Designing a minibinder against ADP-ribose pyrophosphatase

The chemical problem at this site is how to cover a patch of greasy, strand-borne side chains while accommodating an acidic loop and a basic helix at its borders. The target was an ADP-ribose pyrophosphatase from the Terrabacteria group, and the binder had 86 residues. All structures and binding changes described here are computed predictions, not observations.

Target sequence: MRAGVGAIVVDGGRVLLLRRNKEPEAGLWGIQGGAVEFGETVEAAARRELEEELGVGCEIVGLLGVTDHILPEEGAHWVSPVFLAKIGPGGTPRNAEPEKHSEIGWFDLDGLPEGVTLPTRSAVTLLRERRERKDRADARDGRGL

Starting binder: MSSDERPVSGLLYPKEEAEKVIREFAKELGRDPEEFVEMAKKNSLLKRLRKGGKIYYVAFIEQGDNVFILIVEEDADEEEEEEEEQ

Predicted complex (target, then binder):
């Protein structure tokens, strides 16, 4: 069982994904993330992974949820907080770790690529739930200004 | 808009210190520290720990000589509609 961190980068209803070169889930599109290192918080780990993978600074918006993923075939078990993030001002994300990822792309939340990683499916579910809660909250406020 | 963020604490601790952290958190929740430590070690993720209108998630994950401790706090209203499974 391992401690991970995930982050999903969004812009205007689109999410930023990287296509994996390495097992597990080679060839699938995934959110950013990795293992938490000694001496750093989960938010710091998320920010570090985003900068390492995308080559730009990112803003952590907030926590989407916690995932608990068991992959028996691979002998893997991950517990990971998943963060919502956005690209920092003036940043242009790139595939900064080309030995680990083959492609980078923006995808509409309603038009995800055919193959996505398990963490990505969970993050998208959490993101959709967050948006639904915000929509309900906005409707209840009655447009009070 | 004001802060609506969920408080989160996640850090790797030396193994000996990790149990102290969890014991102190158990006391804050009004739970028996030793029973809580054993529950945290036994489960990958403790869910739906309720205190004072809040819901907590706790993970205690051994990684070599260190332990990852994750503590997440949420408002109970955010969780009531969906969290029935565990």
């Amino acid at each position: 069982m391992r401690a991970g961190v995930g982050a999903i980068v969004v812009d205007g209803g689109r999410v930023l994904l990287l296509r994996r070169n390495k097992e597990p889930e080679a060839g699938l599109w995934g959110i950013q993330g990795g293992a938490v290192e000694f001496g750093e918080t989960v938010e710091a780990a998320a920010r570090r992974e985003l900068e390492e993978e995308l080559g730009v600074g990112c803003e952590i918006v907030g926590l989407l949820g916690v995932t608990d993923h068991i992959l028996p075939e691979e002998g893997a078990h991950w517990v990971s907080p998943v963060f919502l993030a956005k690209i920092g001002p003036g940043g242009t994300p790139r595939n900064a770790e080309p030995e680990k990822h083959s492609e980078i792309g923006w995808f509409d939340l309603d038009g995800l690529p055919e193959g996505v990683t398990l963490p990505t499916r969970s993050a998208v579910t959490l993101l959709r739930e967050r948006r639904e809660r915000k929509d309900r909250a906005d409707a209840r406020d009655g447009r009070g200004l | 808009m004001s802060s609506d963020e969920r408080p989160v604490s996640g850090l790797l601790y030396p193994k000996e210190e990790a149990e102290k952290v969890i014991r102190e958190f158990a006391k804050e929740l009004g739970r028996d520290p030793e029973e809580f430590v054993e529950m945290a070690k036994k489960n990958s993720l403790l869910k739906r720990l309720r205190k004072g209108g809040k819901i907590y998630y706790v993970a205690f994950i051994e990684q070599g000589d260190n332990v990852f401790i994750l503590i997440v706090e949420e408002d109970a209203d955010e969780e009531e509609e969906e969290e029935e499974e565990q």

Each variant was built on the best design so far, the parent, and compared with it. Changes always refer to the binder, and target residues are identified as such.

The Gln63Val variant's engagement with the target likely faded. Gln63, on the binder's third strand, had hydrogen-bonded to the backbone of target Ala3. A valine side chain cannot make that bond, which may explain why no reliable pose emerged.

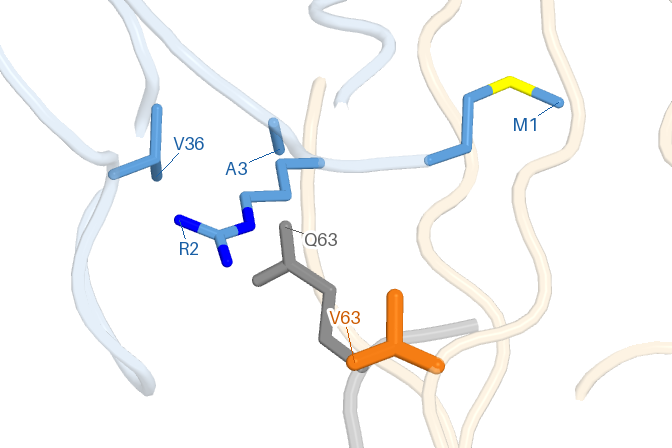
Gln63Val near target Met1, Arg2 and Ala3, with the old side chain gray, the new one orange and target residues blue. Here and below, any dashes link polar atoms that lie close in one sampled model; a bond that most other predictions lack is treated as absent in the text.

For Arg6Leu + Phe68Tyr, the computation gave weaker binding and no trustworthy pose. Arg6, on the first strand, had hydrogen-bonded to the backbone of target Leu63 and Leu64, though it lay near the like charge of target Arg133. Phe68, on the fourth strand, had rested against target Ala3, Val36 and Val42. Losing the hydrogen bonds or putting a hydroxyl among nonpolar groups could each have been costly.

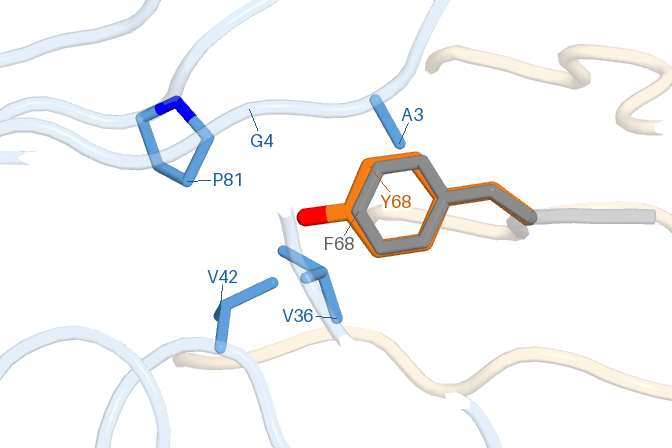
Phe68Tyr among target Ala3, Val36, Val42 and Pro81.

The predicted effect of Leu12Pro + Ile61Val was a reduction in binding, with the pose uncertain. Leu12 had lain against target Glu37 and Phe38, and Ile61 against target Met1, Arg2, Ala3 and Val79. Both sit in strands, which generally suit valine but accept proline poorly, as it lacks a backbone NH.

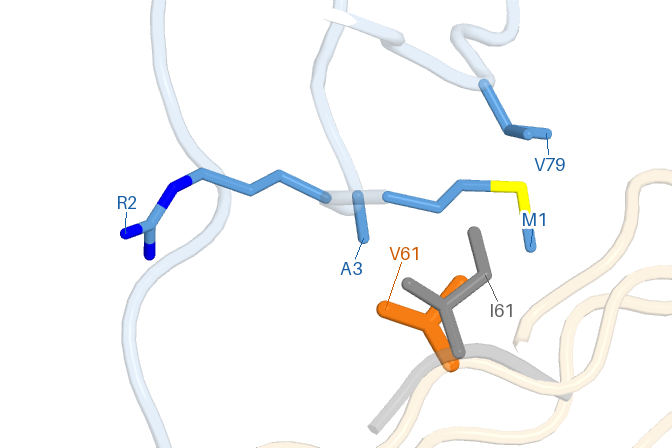
Ile61Val beside target Met1, Arg2, Ala3 and Val79.

Arg6Ile + Leu45Lys was modelled to bind more weakly than the parent and could not be placed reliably. Isoleucine could not supply Arg6's hydrogen bonds, and lysine put a charge where the loop residue Leu45 had touched target Val66. Either might have been responsible.

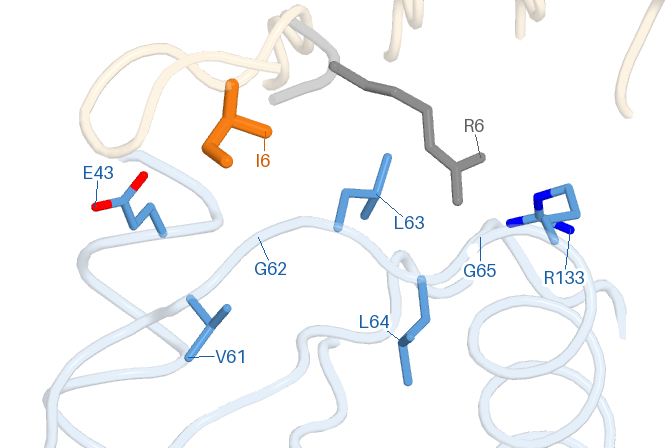
Arg6Ile near target Leu63, Leu64 and Arg133, with the variant laid onto the earlier pose.

With Leu46Ile + Ile61Val, engagement likely intensified, and this became the parent. Val61 kept target Met1, Arg2 and Val79 but lost Ala3, while loop position 46 had no steady contact before or after. Binder Ser44 also left target Met1, so the contacts do not explain the gain. Valine's acceptability here cast suspicion on Pro12 in the earlier pair.

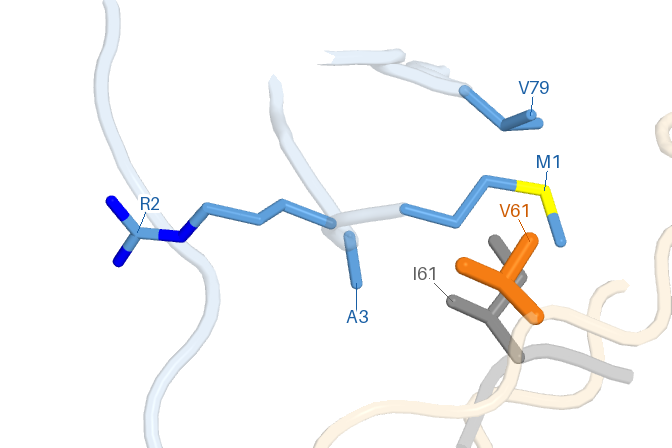
Ile61Val against target Met1, Arg2, Ala3 and Val79.

Computed binding for Phe68Tyr + Glu79Phe was much weaker, with no dependable pose. Glu79, in a binder helix, had made no steady target contact. The hydroxyl added at the nonpolar Phe68 contact was the more obvious suspect, although the new phenylalanine could have disturbed the binder itself.

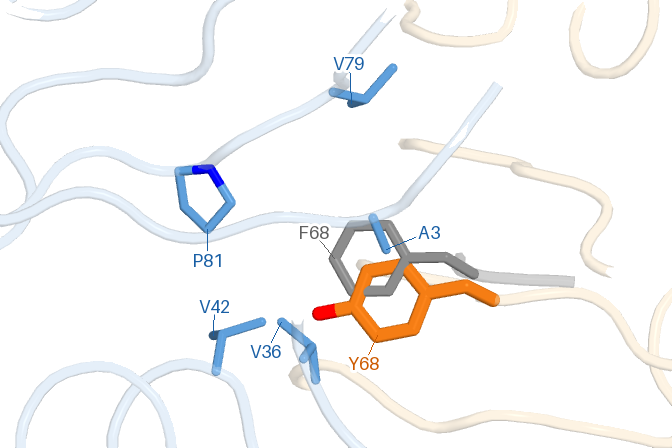
Phe68Tyr with target Ala3, Val36, Val42 and Val79.

The expected effect of Arg6Lys + Phe68Tyr was a large reduction in binding, and again the pose was unresolved. Lysine kept the charge but not the guanidinium of Arg6, which in this parent bonded to the backbone of target Leu63. Tyr68 had now accompanied three different partners in predicted losses, suggesting that its hydroxyl was poorly accommodated.

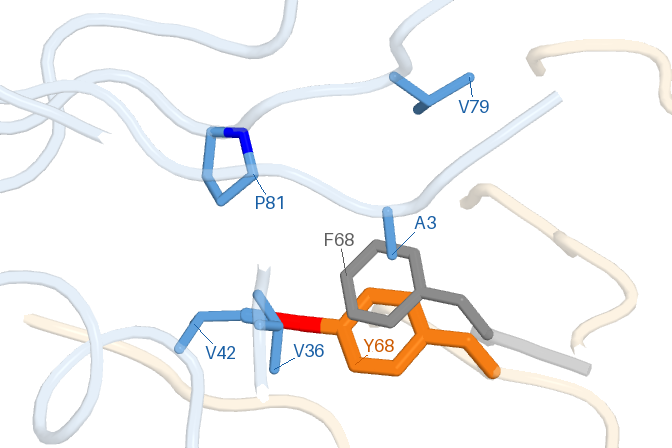
Phe68Tyr near target Ala3, Val36, Val42 and Pro81.

Met1Pro was predicted to bind more strongly than the parent and was carried forward. The terminal methionine had only grazed target Val61, and proline made no steady contact. Elsewhere, binder Leu45 gained target Met1 and Ile46 gained target Val66, while binder Val61 lost target Arg2. Any benefit seemed indirect.

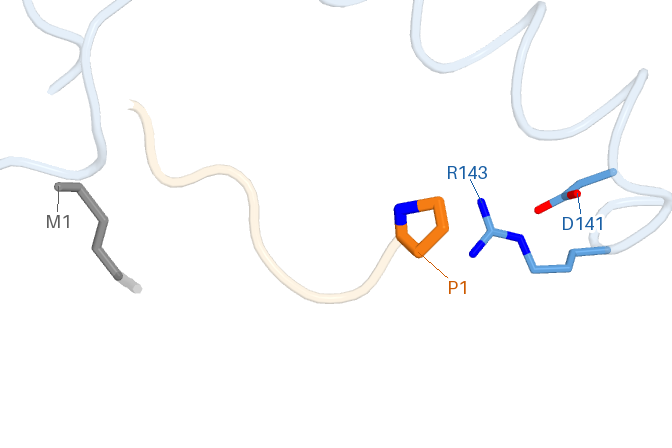
Met1Pro near target Asp141 and Arg143, with the old binder laid onto the new pose.

The Glu5Pro + Leu45Gly variant's engagement likely intensified greatly, making it the new parent. Glu5 had made no steady contact, whereas the proline ring settled against target Leu63 and Leu64. Leu45 had contacted target Met1, Asp68, His77 and Val79, which glycine only brushed. Its neighbour Ile46, however, now packed against target Thr67 and Asp68 and made a backbone hydrogen bond to the latter.

Binder Arg6 lost a bond to target Leu64, and Val8 left target Phe83. Plausibly proline supplied a rigid nonpolar contact while glycine let its loop approach more closely, but their contributions were not separated.

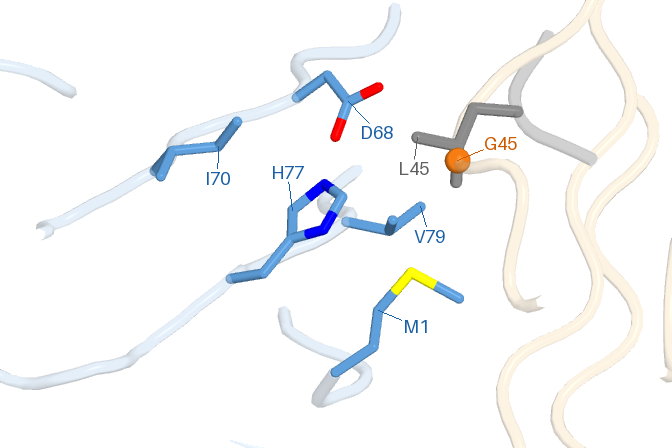
Leu45Gly beside target Met1, Asp68, His77 and Val79.

For Gly10Tyr, the calculation indicated much weaker binding. Gly10, on the first strand, had made a backbone-to-backbone hydrogen bond with target Val42. Tyrosine packed against target Val42 and Phe83, but that bond disappeared, as did the contacts of binder Leu12 with target Glu37 and Phe68 with target Val36. The ring probably held the backbones apart.

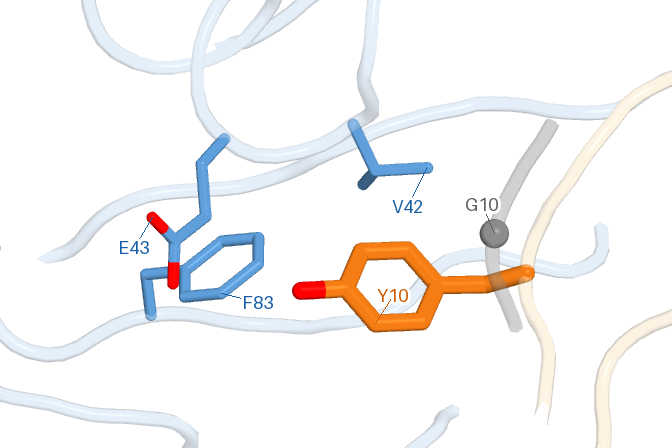
Gly10Tyr near target Val42, Glu43 and Phe83.

Leu11Gln + Glu80Asp brought a large predicted reduction in binding. Leu11 had packed against target Thr41, while glutamine only skimmed target Glu40 and Thr41. Helical position 80 had no steady contact in either form. Binder Val8 regained target Phe83, but Pro5 lost target Leu63, and Asp4 lost the salt bridges it made in the parent to target Arg130 and Arg133.

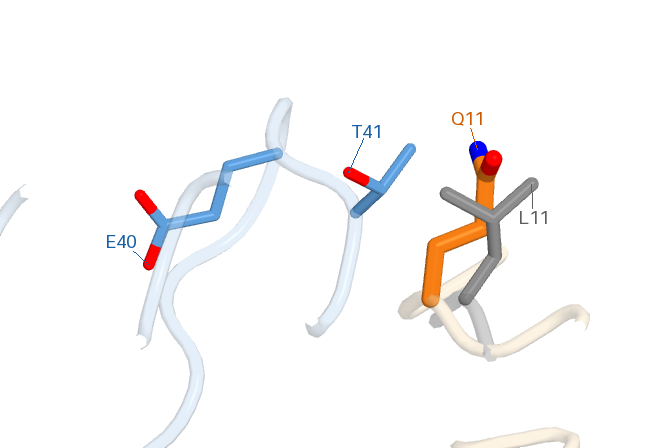
Leu11Gln beside target Glu40 and Thr41.

Arg6Lys was modelled to bind about as strongly as the parent, which was retained. By this stage Arg6 made only glancing contact with target Leu63, as did lysine. This pointed further toward Tyr68 in their earlier pairing, with the caveat that Arg6 had then still been hydrogen-bonded.

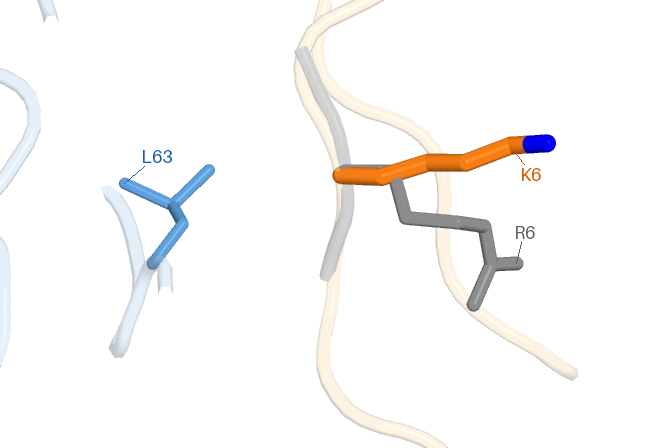
Arg6Lys next to target Leu63.

With Pro1Met, engagement likely remained steady, and the parent stayed. Neither residue held a lasting target contact, although binder Gln63 lost its packing against target Ala3. Proline's earlier advantage was no longer evident in this background.

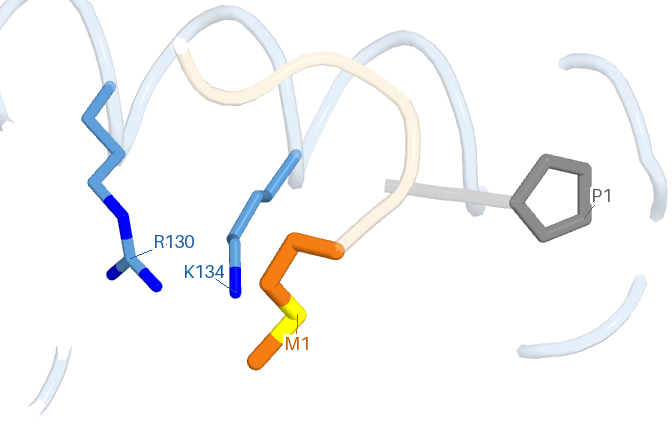
Pro1Met near target Arg130 and Lys134, with the old binder laid onto the new pose.

Computed binding for Pro1Met + Leu11Gln was much weaker. Gln11 again failed to replace leucine's packing on target Thr41. Binder Asp4 lost target Arg133, and Pro5 lost target Leu63 and Leu64. Since Pro1Met alone had been neutral, Leu11Gln was the likely cause, perhaps because leucine's nonpolar contact helped seat the whole N-terminal segment.

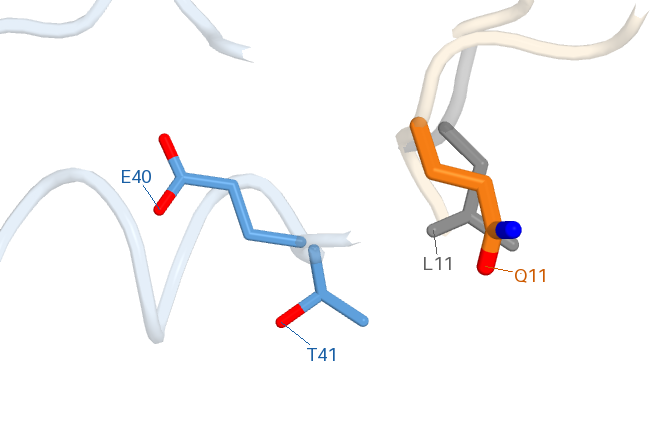
Leu11Gln with target Glu40 and Thr41.

The predicted effect of Ala59Gln + Val61Gln was a large reduction in binding. On the third strand, Gln59 reached target Val79, which alanine had scarcely touched, but Gln61 kept only target Met1, losing Arg2 and Val79. Binder Ile46 lost its backbone bond, Tyr57 left target Val66, and Leu12 left target Glu37. Two longer, polar side chains probably fitted this largely nonpolar surface badly.

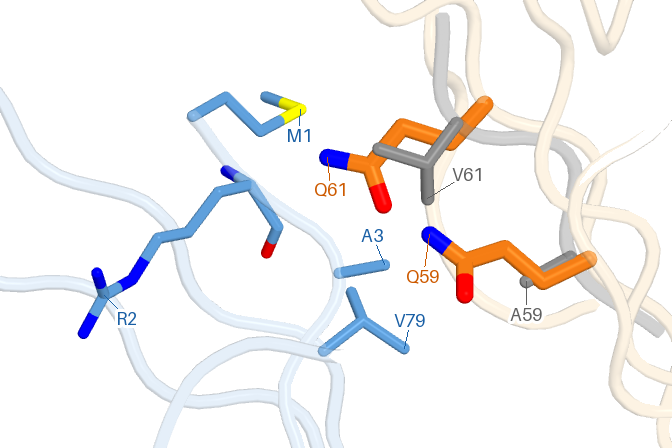
Ala59Gln + Val61Gln facing target Met1, Arg2, Ala3 and Val79.

Ser3Asp was expected to bind far more weakly than the parent. Ser3 had brushed target Arg133, yet aspartate formed no salt bridge and merely grazed target Val61. Binder Arg6 recovered its bonds to the target backbone, but Asp4 lost target Arg133 and Pro5 lost both target leucines. A second adjacent carboxylate may have rearranged the loop.

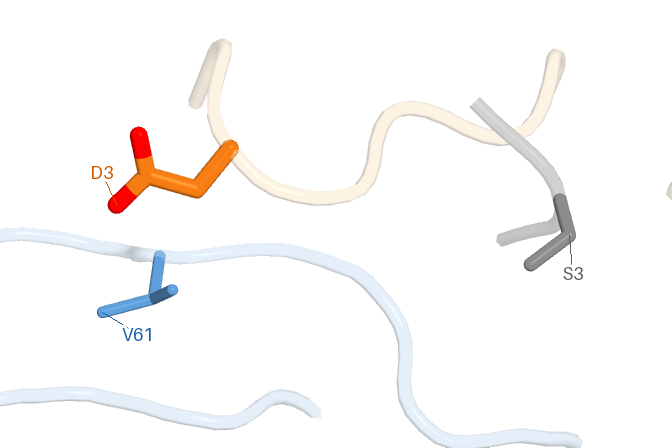
Ser3Asp near target Val61, with the old binder laid onto the new pose.

The Ser3Arg + Asn43Trp variant's engagement likely stayed level, and it was not adopted. Arg3 had no steady contact, and Trp43 only brushed target Met1, against which the loop's asparagine had packed. Both positions seemed to tolerate bulk without profiting from it.

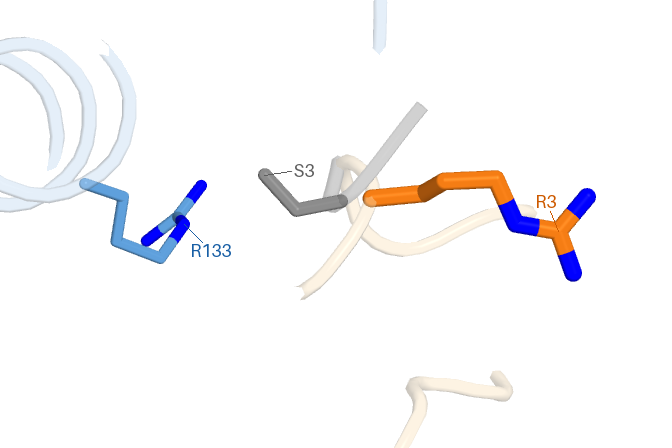
Ser3Arg near target Arg133.

For Leu12Ile + Gln63Phe, the computation gave weaker binding. Isoleucine preserved leucine's contacts with target Val36, Glu37 and Phe38. Phenylalanine gave up glutamine's packing on target Arg2 and Ala3 and its bond to the Ala3 backbone, and binder Asn66 left target Phe38. As with Gln63Val, the missing hydrogen bond was a plausible cause, though not isolated here.

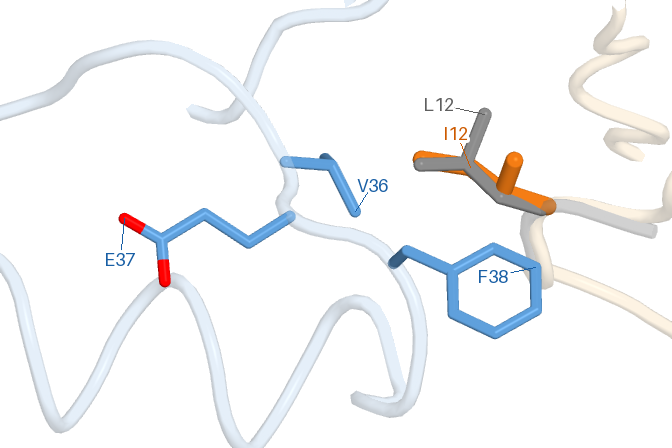
Leu12Ile against target Val36, Glu37 and Phe38.

Asp4Ser + Gly45Leu caused a large reduction in predicted binding. Serine lost both of Asp4's salt bridges and made no steady contact. The restored Leu45 packed against target Asp68 and Val8 regained target Phe83, but Pro5 left both target leucines and Asn43 left target Met1. Lost charge pairing, renewed bulk or both could have been responsible.

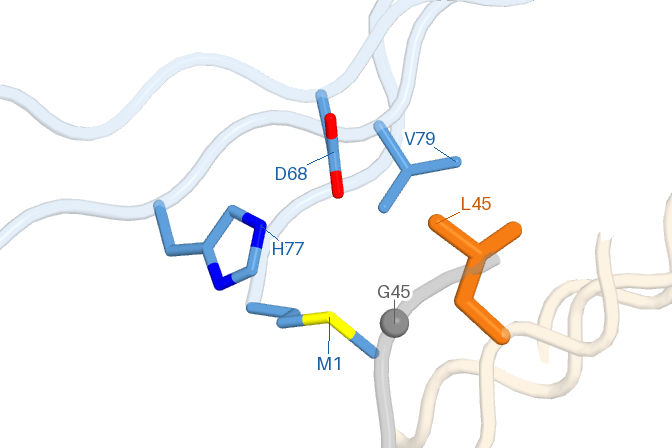
Gly45Leu near target Met1, Asp68, His77 and Val79.

The best design overall was the parent established by Glu5Pro + Leu45Gly, carrying Met1Pro + Glu5Pro + Leu45Gly + Leu46Ile + Ile61Val. It was predicted to bind far better than the start, with a confidently modelled interface.

Final binder: PSSDPRPVSGLLYPKEEAEKVIREFAKELGRDPEEFVEMAKKNSGIKRLRKGGKIYYVAFVEQGDNVFILIVEEDADEEEEEEEEQ

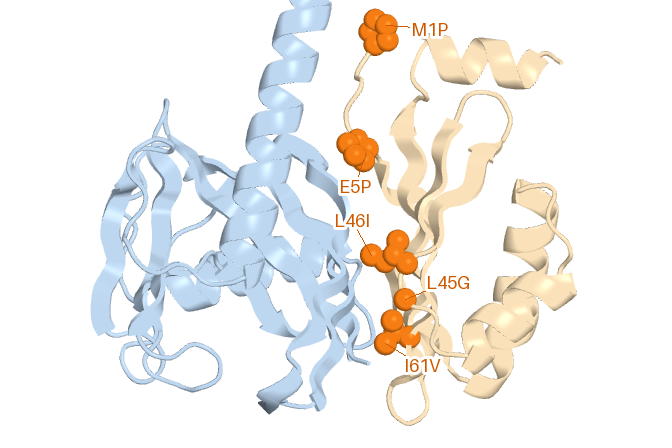
The final complex, with the target pale blue, the binder pale orange and side chains that differ from the start as orange spheres.

The predictions favor a binder that covers this target's nonpolar surface closely. That means Leu11 on target Thr41, Leu12 on target Val36 through Phe38, Val61 on target Met1 and Val79, and Phe68 on target Ala3, Val36 and Val42. Binder Tyr57, Leu70 and Val72 add cover over target Val66. In the N-terminal loop, the favored arrangement has acidic Asp4 pairing with target Arg130 and Arg133 and Pro5 resting on target Leu63 and Leu64.

They also favor three hydrogen bonds to the target: from the Gly10 backbone to Val42, the Ile46 backbone to Asp68, and the Gln63 side chain to Ala3. Position 10 appears to need glycine's small size, and glycine at 45 may help its loop approach. They disfavor bulk at 10, glutamine at 11, a nonpolar residue at 63 and an extra acid at 3. On the less certain evidence of paired changes, tyrosine at 68, proline at 12 and glutamines at 59 and 61 are also best avoided.